Nanobody swaps against a GatB/YqeY domain

The nanobody covered a mostly helical surface of a GatB/YqeY domain-containing protein from Bacillaceae. Two helices in the domain's C-terminal half and the loop between them formed most of the site, presenting methionines and small residues bordered by lysines, with the N-terminal helix alongside.

Target sequence: MNEEEAVHVLHREQKQRKDSLHEFKKAGREDLKNEVEEELRILSEYLPEQLAQDELETLVKQTIQEVGASSKSDMGKVMSALMPKVKGKADGAQVNQLVKKHLSS

Starting nanobody: QVQLVETGGGLVQPGGSLRLSCAASGFTISDYFNGWARQVPGKGLEWVSYIDLDGDAFYQDSVKGRFTISRDNAKSTVYLQMNSLKPEDTAVYYCATSSPDDGPLGGRASWGQGTQVTVSS

Backbone model:
Amino acid sequence: MNEEEAVHVLHREQKQRKDSLHEFKKAGREDLKNEVEEELRILSEYLPEQLAQDELETLVKQTIQEVGASSKSDMGKVMSALMPKVKGKADGAQVNQLVKKHLSS
Amino acid sequence: QVQLVETGGGLVQPGGSLRLSCAASGFTISDYFNGWARQVPGKGLEWVSYIDLDGDAFYQDSVKGRFTISRDNAKSTVYLQMNSLKPEDTAVYYCATSSPDDGPLGGRASWGQGTQVTVSS
Repeated sequence: MNEEEAVHVLHREQKQRKDSLHEFKKAGREDLKNEVEEELRILSEYLPEQLAQDELETLVKQTIQEVGASSKSDMGKVMSALMPKVKGKADGAQVNQLVKKHLSS
Repeated sequence: QVQLVETGGGLVQPGGSLRLSCAASGFTISDYFNGWARQVPGKGLEWVSYIDLDGDAFYQDSVKGRFTISRDNAKSTVYLQMNSLKPEDTAVYYCATSSPDDGPLGGRASWGQGTQVTVSS
């Protein structure tokens, strides 16, 4: 298993636990929530470094320029180009909000 | 278990309308990105529209002004109203949902089985 394949496995494990965490919070299962949170903390130590806020903001601005976006109606164009660049390195909801902020008129 | 079932496809003449429905079960749809993608014959899978966690809707340039995505949280259903249909819109349409951290579009989404839309005179 090469390094790229190992990272994919770790991301899959992280996603499974994040999905479970979401459901345990809804069900009020604090015991399972706490267990999964600790597993997520451990997994984060082995994943690639996350983008800093200023790095992400730079990528957002660059991508907006690359695709010629000027308004919220261009959001899908921006996200289609940006998401492959940030997958595994940033929270997708955060990315979505940041792009919306930069395209606000 | 997350389940997504699309309905509402069919054969329609150019200029016609269809409304696609995506019945969701096993999760609360408002906690996820919800969207539609399509598989156009001879081309790859392309996104069509999505609703973000704030309820804002976004569209691919080719469908802006013609398609409207919406959702009914009480019925756990996502809709795609397609007006002014063109032969180029012929595709299998898939309902998709993805968790907040995966993001919209191109992420690891859960997909339905798809519904065929054919626009032909």

All structures and outcomes here were computed, and none was confirmed by experiment. Residues are numbered sequentially along each chain, not by an antibody scheme. Every swap was in the nanobody, and each candidate was built from and compared with the current lead, initially the starting design.

The first candidate changed Leu53 to His in CDR2 and Pro100 to Glu in CDR3, and predicted affinity fell. His53 lost the leucine's light touch on target Ala93, while Glu100 kept the backbone hydrogen bond to that alanine and rested against it. Binder Asp101 now sat near target Asp91, and binder Leu105 left target Met79; either may have contributed.

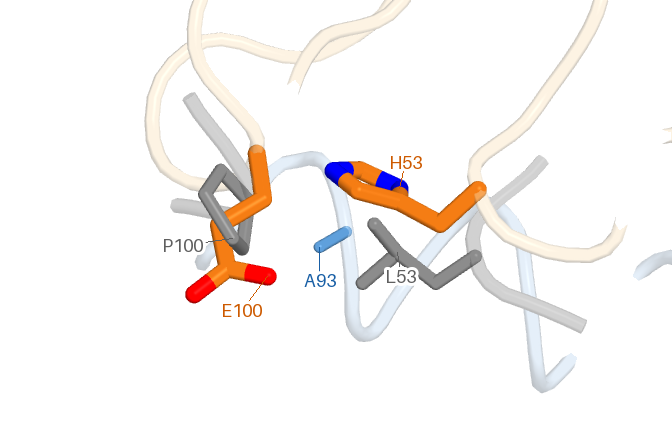
Pro100 to Glu and Leu53 to His near target Ala93, with old side chains gray, new ones orange and target residues blue. These views use one predicted model apiece and draw its polar contacts as dashes; some don't hold up in repeat predictions, and the text doesn't count them.

Swapping Tyr50 to Asn, Pro100 to Phe and Gly103 to Tyr lowered predicted affinity sharply. Tyr50 in CDR2 had hydrogen-bonded to target Asn96, and Gly103 in CDR3 had lain close to target Met83 and Gly92. Two new rings may have crowded the loop, but the variant had no reliable placement to inspect.

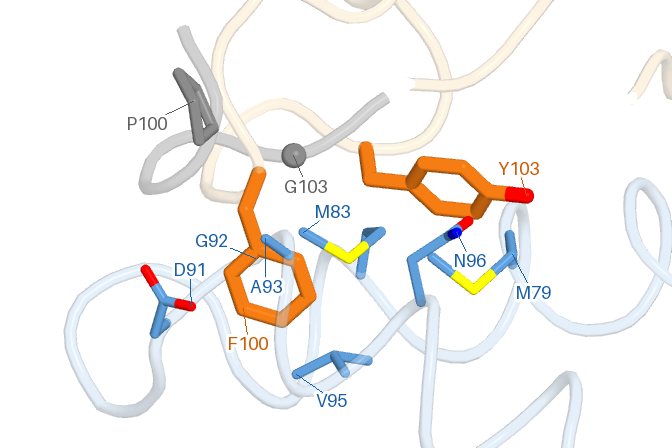
Pro100 to Phe and Gly103 to Tyr, laid onto the earlier pose near target Met83, Gly92 and Ala93.

With Phe33 to Gln and Asp101 to Ser, predicted affinity also fell steeply. Phe33 in CDR1 had covered target Ala93 and Asn96, and Asp101 had formed a salt bridge with target Lys18. The ring and the charge went together, and no convincing complex emerged.

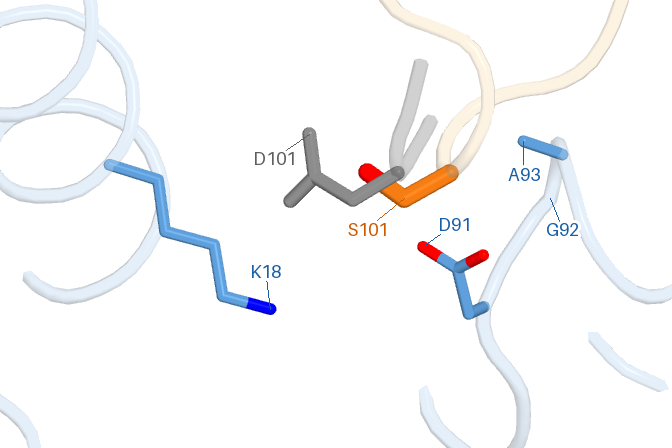
Asp101 to Ser, laid onto the earlier pose beside target Lys18, Asp91 and Gly92.

Asp101 to Arg and Arg108 to Met, both in CDR3, raised predicted affinity. Arg101 gave up the bridge to target Lys18 but hydrogen-bonded to target His11 and Gln50, keeping the backbone bond to target Gly92. Met108 made no lasting contact, whereas Arg108 had grazed target Lys15 and Lys87. New bonds or relief of charge repulsion could explain the gain. This candidate became the current lead.

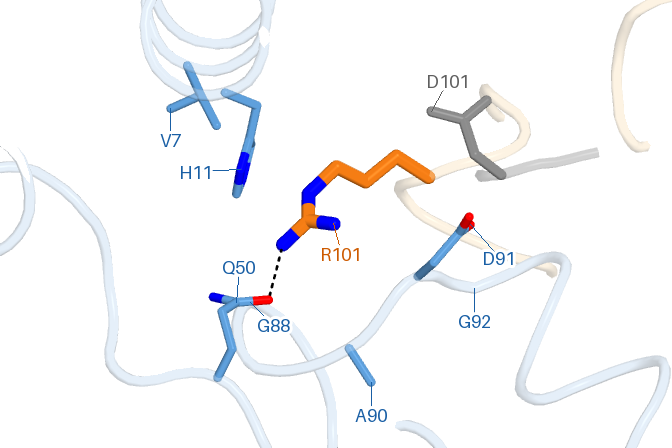
Asp101 to Arg with target His11, Gln50, Asp91 and Gly92.

Predicted affinity held level after Phe58 to Tyr and Arg101 to Tyr. In CDR2, Tyr58 stayed against target Met75 but left target Lys100. Tyr101 lost the bond to target His11, kept those to Gln50 and Gly92, and lay against Lys15, Ala90 and Asp91, perhaps a fair exchange. The lead was unchanged.

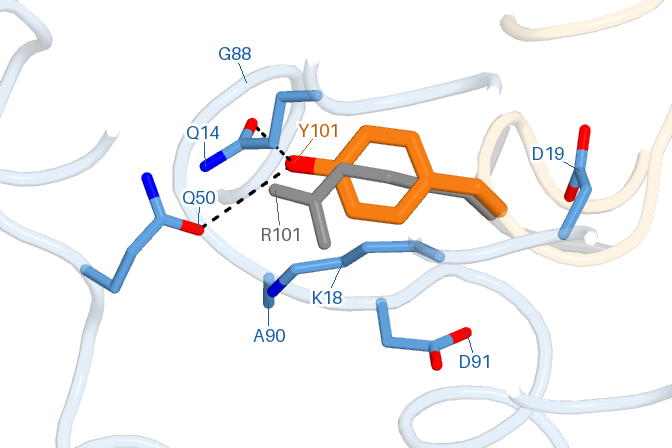
Arg101 to Tyr near target Gln50, Ala90 and Asp91, with the old binder laid onto the new pose.

Tyr50 to Ile, Asp56 to Leu and Pro100 to Ser brought a large fall in predicted affinity. The swaps removed the binder's hydroxyl that had met target Asn96, a CDR2 carboxylate paired with target Lys72 and Lys100, and a proline that probably stiffened CDR3. The complex was too uncertain to show which mattered.

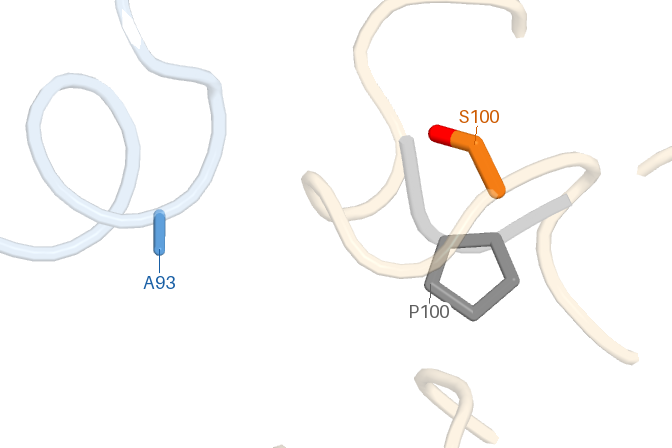
Pro100 to Ser beside target Ala93.

Gly106 to Ser, alone in CDR3, left predicted affinity about the same. The glycine's backbone hydrogen bond to target Lys87 gave way to a glancing contact, while binder Lys64 regained a salt bridge with target Asp74. The serine seemed tolerated, but this candidate did not replace the lead.

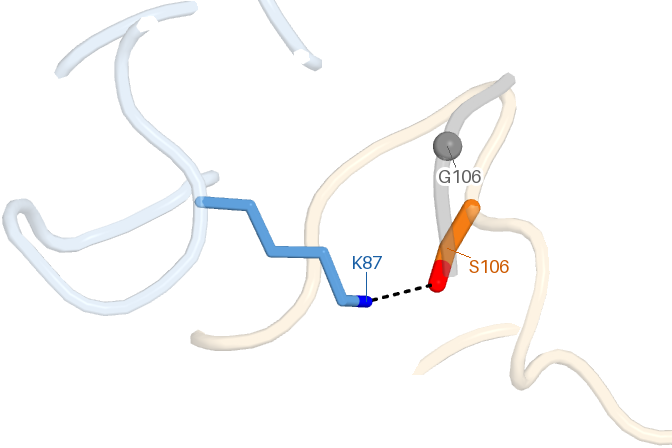
Gly106 to Ser near target Lys87, with the old binder laid onto the new pose.

Predicted affinity dropped with Tyr50 to Phe, Tyr59 to Ser and Arg101 to Leu. Without a hydroxyl, Phe50 could not bond to target Asn96, and Ser59 in CDR2 lost a faint contact with target Gly76. Leu101 leaned on target His11 and Arg12 but had no polar tip for His11 or Gln50. The lost hydrogen bonds were a plausible cause.

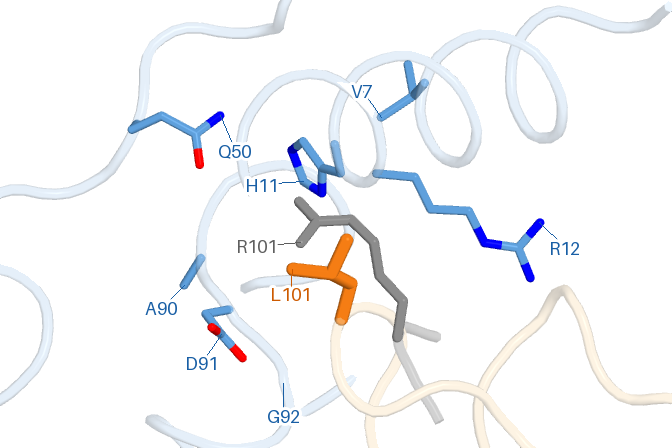
Arg101 to Leu among target His11, Arg12 and Gln50.

Asp54 to Tyr, Arg101 to Thr and Gly107 to Asp made little difference to predicted affinity. Tyr54 in CDR2 lay against target Gln97, giving up a hydrogen bond to it and a salt bridge to target Lys100. Thr101 turned to target Lys18 and Asp19, bonding to the latter, and Asp107 found no partner. The binder shifted, apparently balancing losses with gains, and the lead stayed.

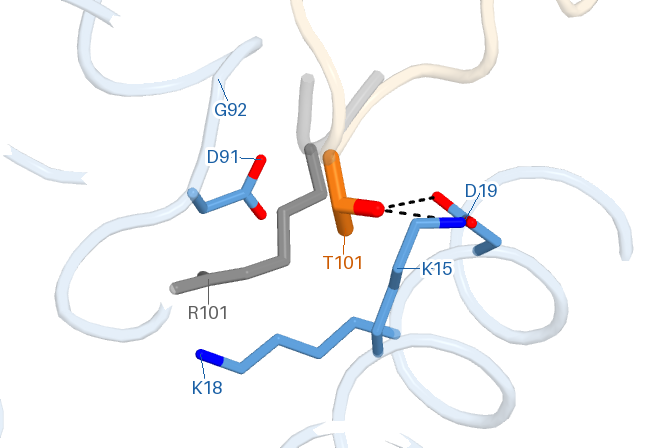
Arg101 to Thr near target Lys18 and Asp19, with the old binder laid onto the new pose.

The single swap Phe58 to Val raised predicted affinity. Valine kept the hydrophobic contact with target Met75 and dropped the one with target Lys100, while binder Asp56 lost its bridge to target Lys72. Those losses did not explain the gain, though a compact side chain may have fitted better than a ring. This became the current lead.

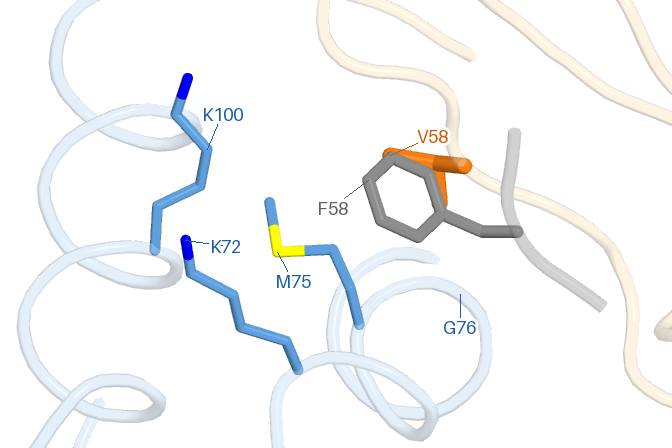
Phe58 to Val with target Lys72, Met75, Gly76 and Lys100.

Next came Asp54 to Gln, Asp56 to Gly and Arg101 to Ser, and predicted affinity fell. Two of the binder's three carboxylates around target Lys100 were gone, along with the hydrogen bond to target Gln97. Ser101 bonded to target Asp19 in place of His11 and Gln50, which apparently did not compensate.

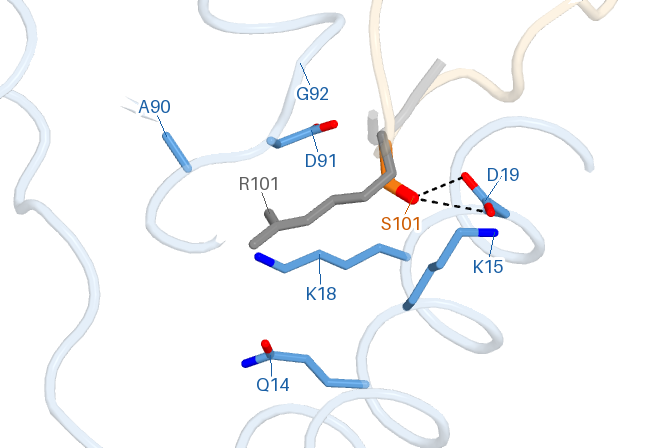
Arg101 to Ser near target Lys18, Asp19 and Gly92.

Leu105 to Gly with Gly107 to Arg lowered predicted affinity. The CDR3 leucine had nestled against target Met79 and Met83, and glycine left nothing to do so. Arg107 only skimmed target Glu4 and Lys87. Losing hydrophobic cover over the methionines was the likelier cost.

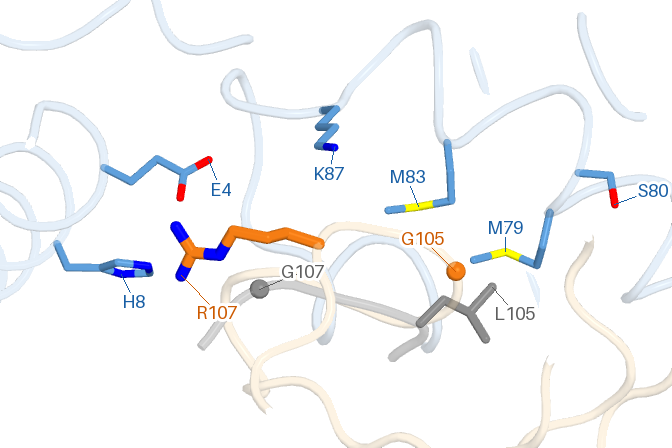
Leu105 to Gly and Gly107 to Arg near target Glu4, Met79, Met83 and Lys87.

When Gly103 to Ser was tried alone, predicted affinity fell a long way. Serine brushed target Met83 and Gly92 much as glycine had, but binder Arg101 lost its backbone bond to Gly92 and its contact with target Asp91. The loop probably needed glycine's small size or backbone freedom to lie flush there.

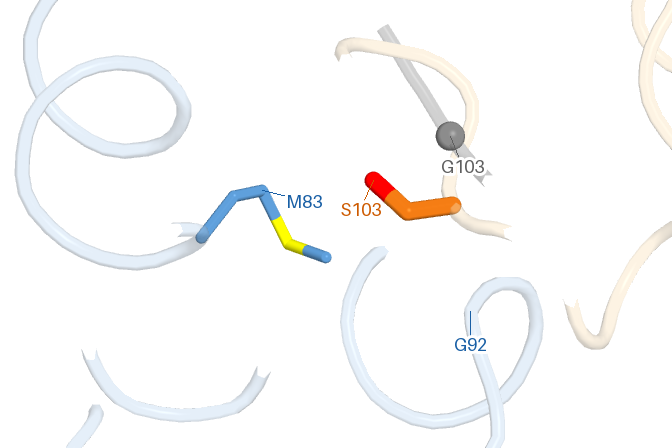
Gly103 to Ser beside target Met83 and Gly92.

Leu53 to Asn and Asp102 to Ile cut predicted affinity heavily. Asn53 lost touch with target Ala93. In CDR3, Asp102 had been near target Met83 and Gly92, whereas Ile102 met target Lys15 and the binder shifted. Both original residues had made only faint contacts, so they may have mattered more for loop shape.

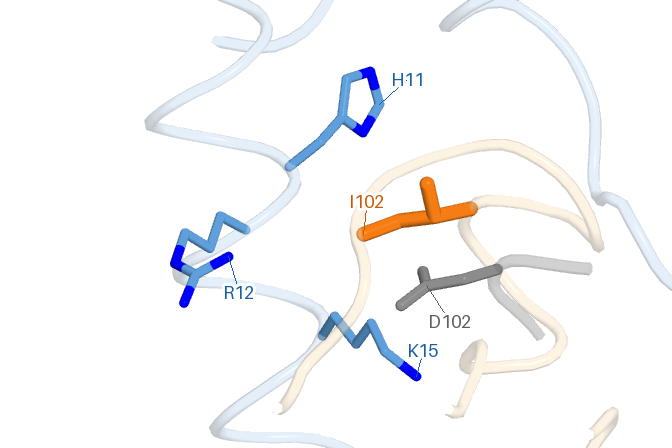
Asp102 to Ile near target His11, Arg12 and Lys15, with the old binder laid onto the new pose.

Predicted affinity rose with Tyr32 to Arg, Leu105 to Ile and Gly106 to Ser. Neither residue at CDR1 position 32 held a contact. Ile105 kept target Met79 but left Met83, which binder Pro104 took up, and Ser106 grazed target Met83, Pro84 and Lys87. Binder Phe33 and Trp47 gained packing against target Gly92 and Ser80, respectively, suggesting a snugger fit. No one swap could be credited, and all three entered the current lead.

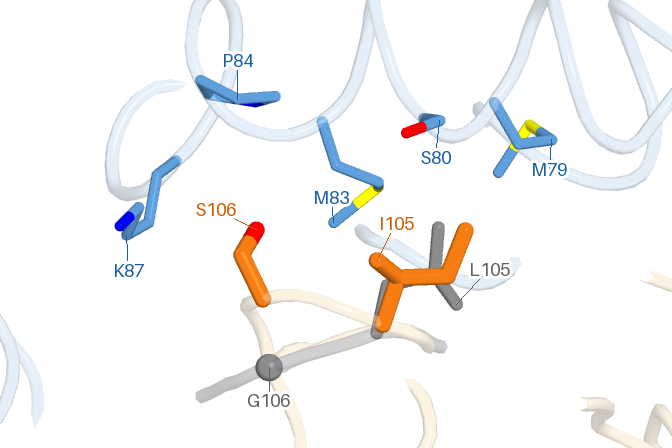
Leu105 to Ile and Gly106 to Ser with target Met79, Met83, Pro84 and Lys87.

Phe33 to Leu, Tyr59 to Asp and Arg101 to Gln sent predicted affinity far down. Leu33 only grazed the target Gly92 and Ala93 that the ring had covered, and Asp59 remained marginal at target Gly76. Gln101 lost the bonds to target His11, Gln50 and Gly92. The binder shifted, and its Pro100 released target Ala93, suggesting that CDR3 had come unseated.

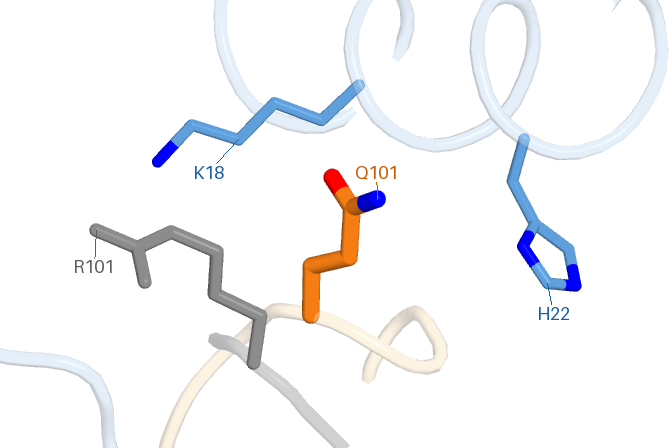
Arg101 to Gln near target Lys18 and His22, with the old binder laid onto the new pose.

A steep fall in predicted affinity followed Tyr50 to Leu, Asp52 to Trp and Ser106 to Glu. Binder Tyr50 and Asp52 had both hydrogen-bonded to target Asn96, and Asp52 had also paired with target Lys100. Bulky, largely nonpolar replacements probably suited that polar spot poorly, though no dependable pose was available to check.

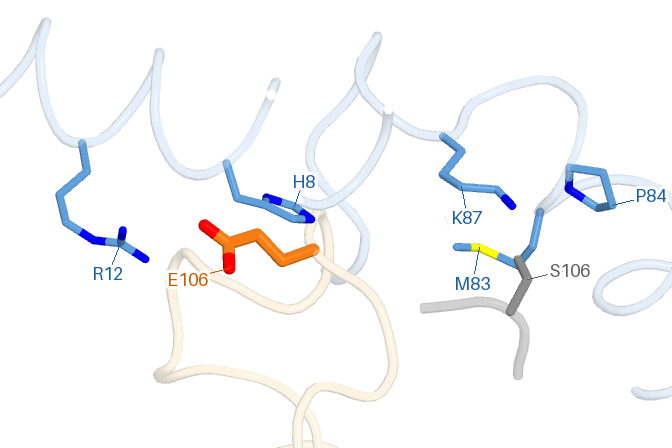
Ser106 to Glu, laid onto the earlier pose near target Met83, Pro84 and Lys87.

With Asp102 to Gln and Gly103 to Ser, predicted affinity was much lower. Gln102 lost the aspartate's hydrogen bond to target His8. Ser103 pressed against target Gly92, and binder Pro100 lost its backbone bond to target Ala93, echoing the disruption seen with that serine alone.

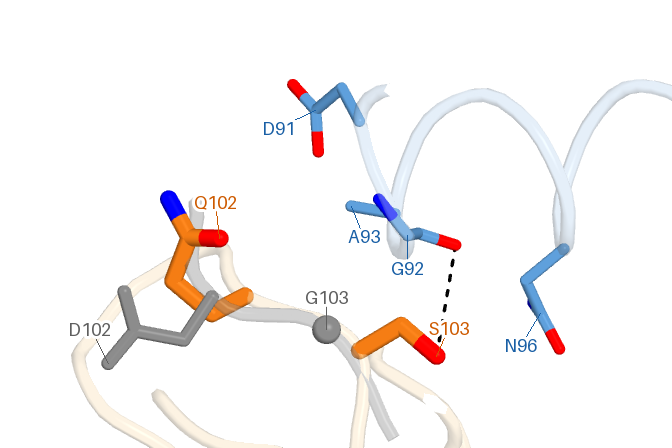
Asp102 to Gln and Gly103 to Ser near target Gly92 and Ala93, with the old binder laid onto the new pose.

Arg101 to Met, Gly103 to Arg and Ile105 to Phe reduced predicted affinity greatly. Arg103 lay against target Met83 and Lys87, but the binder shifted. Met101 lost all the arginine's contacts, and Phe105 did not hold target Met79. A side chain at 103 may again have displaced the loop.

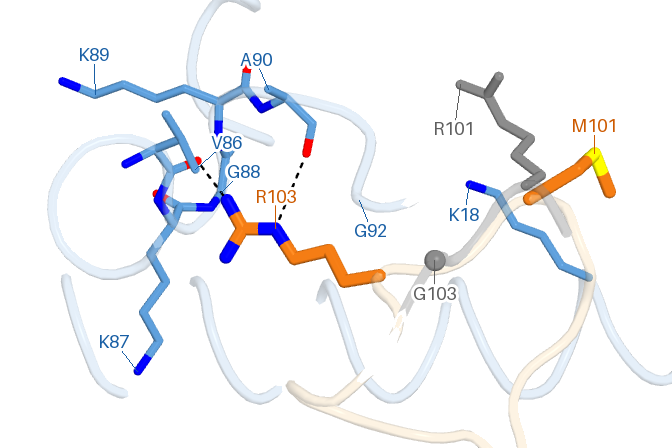
Arg101 to Met and Gly103 to Arg near target Lys87 and Gly92, with the old binder laid onto the new pose.

The best design overall carried Tyr32 to Arg, Phe58 to Val, Asp101 to Arg, Leu105 to Ile, Gly106 to Ser and Arg108 to Met. Its interface was confidently modelled, and its predicted affinity was far above the start.

Final nanobody: QVQLVETGGGLVQPGGSLRLSCAASGFTISDRFNGWARQVPGKGLEWVSYIDLDGDAVYQDSVKGRFTISRDNAKSTVYLQMNSLKPEDTAVYYCATSSPRDGPISGMASWGQGTQVTVSS

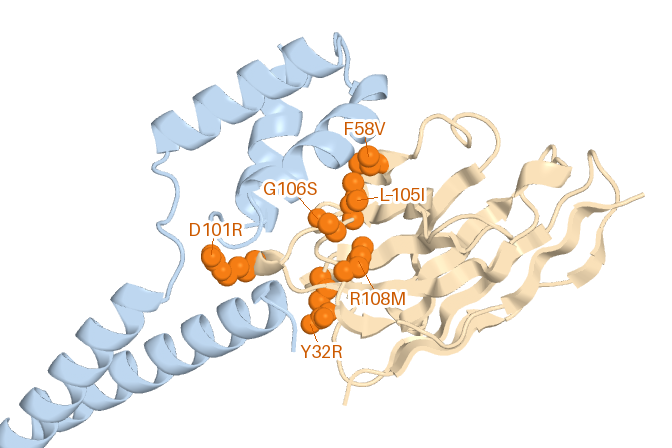
The final complex, with the target pale blue, the binder pale orange and side chains that differ from the start as orange spheres.

Against this target, the predictions favored a CDR3 lying close enough for binder positions 100 and 101 to make backbone bonds with target Ala93 and Gly92, with proline at 100, aspartate at 102 and, most clearly, glycine at 103. Arginine at 101 reached target His11 and Gln50, although tyrosine and threonine were tolerated in combinations. The target's methionines suited modest aliphatic side chains: binder Val58 on Met75, and Pro104 and Ile105 over Met79 and Met83. Binder Phe33 covered target Gly92, Ala93 and Asn96, and framework Trp47 covered target Gly76 and Ser80.

The predictions also favored polar partners for target Asn96, Gln97 and Lys100, supplied by binder Tyr50 and aspartates at 52, 54 and 56, of which 54 appeared replaceable. They argued against any side chain at 103 and, on less direct evidence from combined swaps, against losing the ring at 33, the hydroxyl at 50, the aliphatic side chain at 105 or several CDR2 carboxylates at once.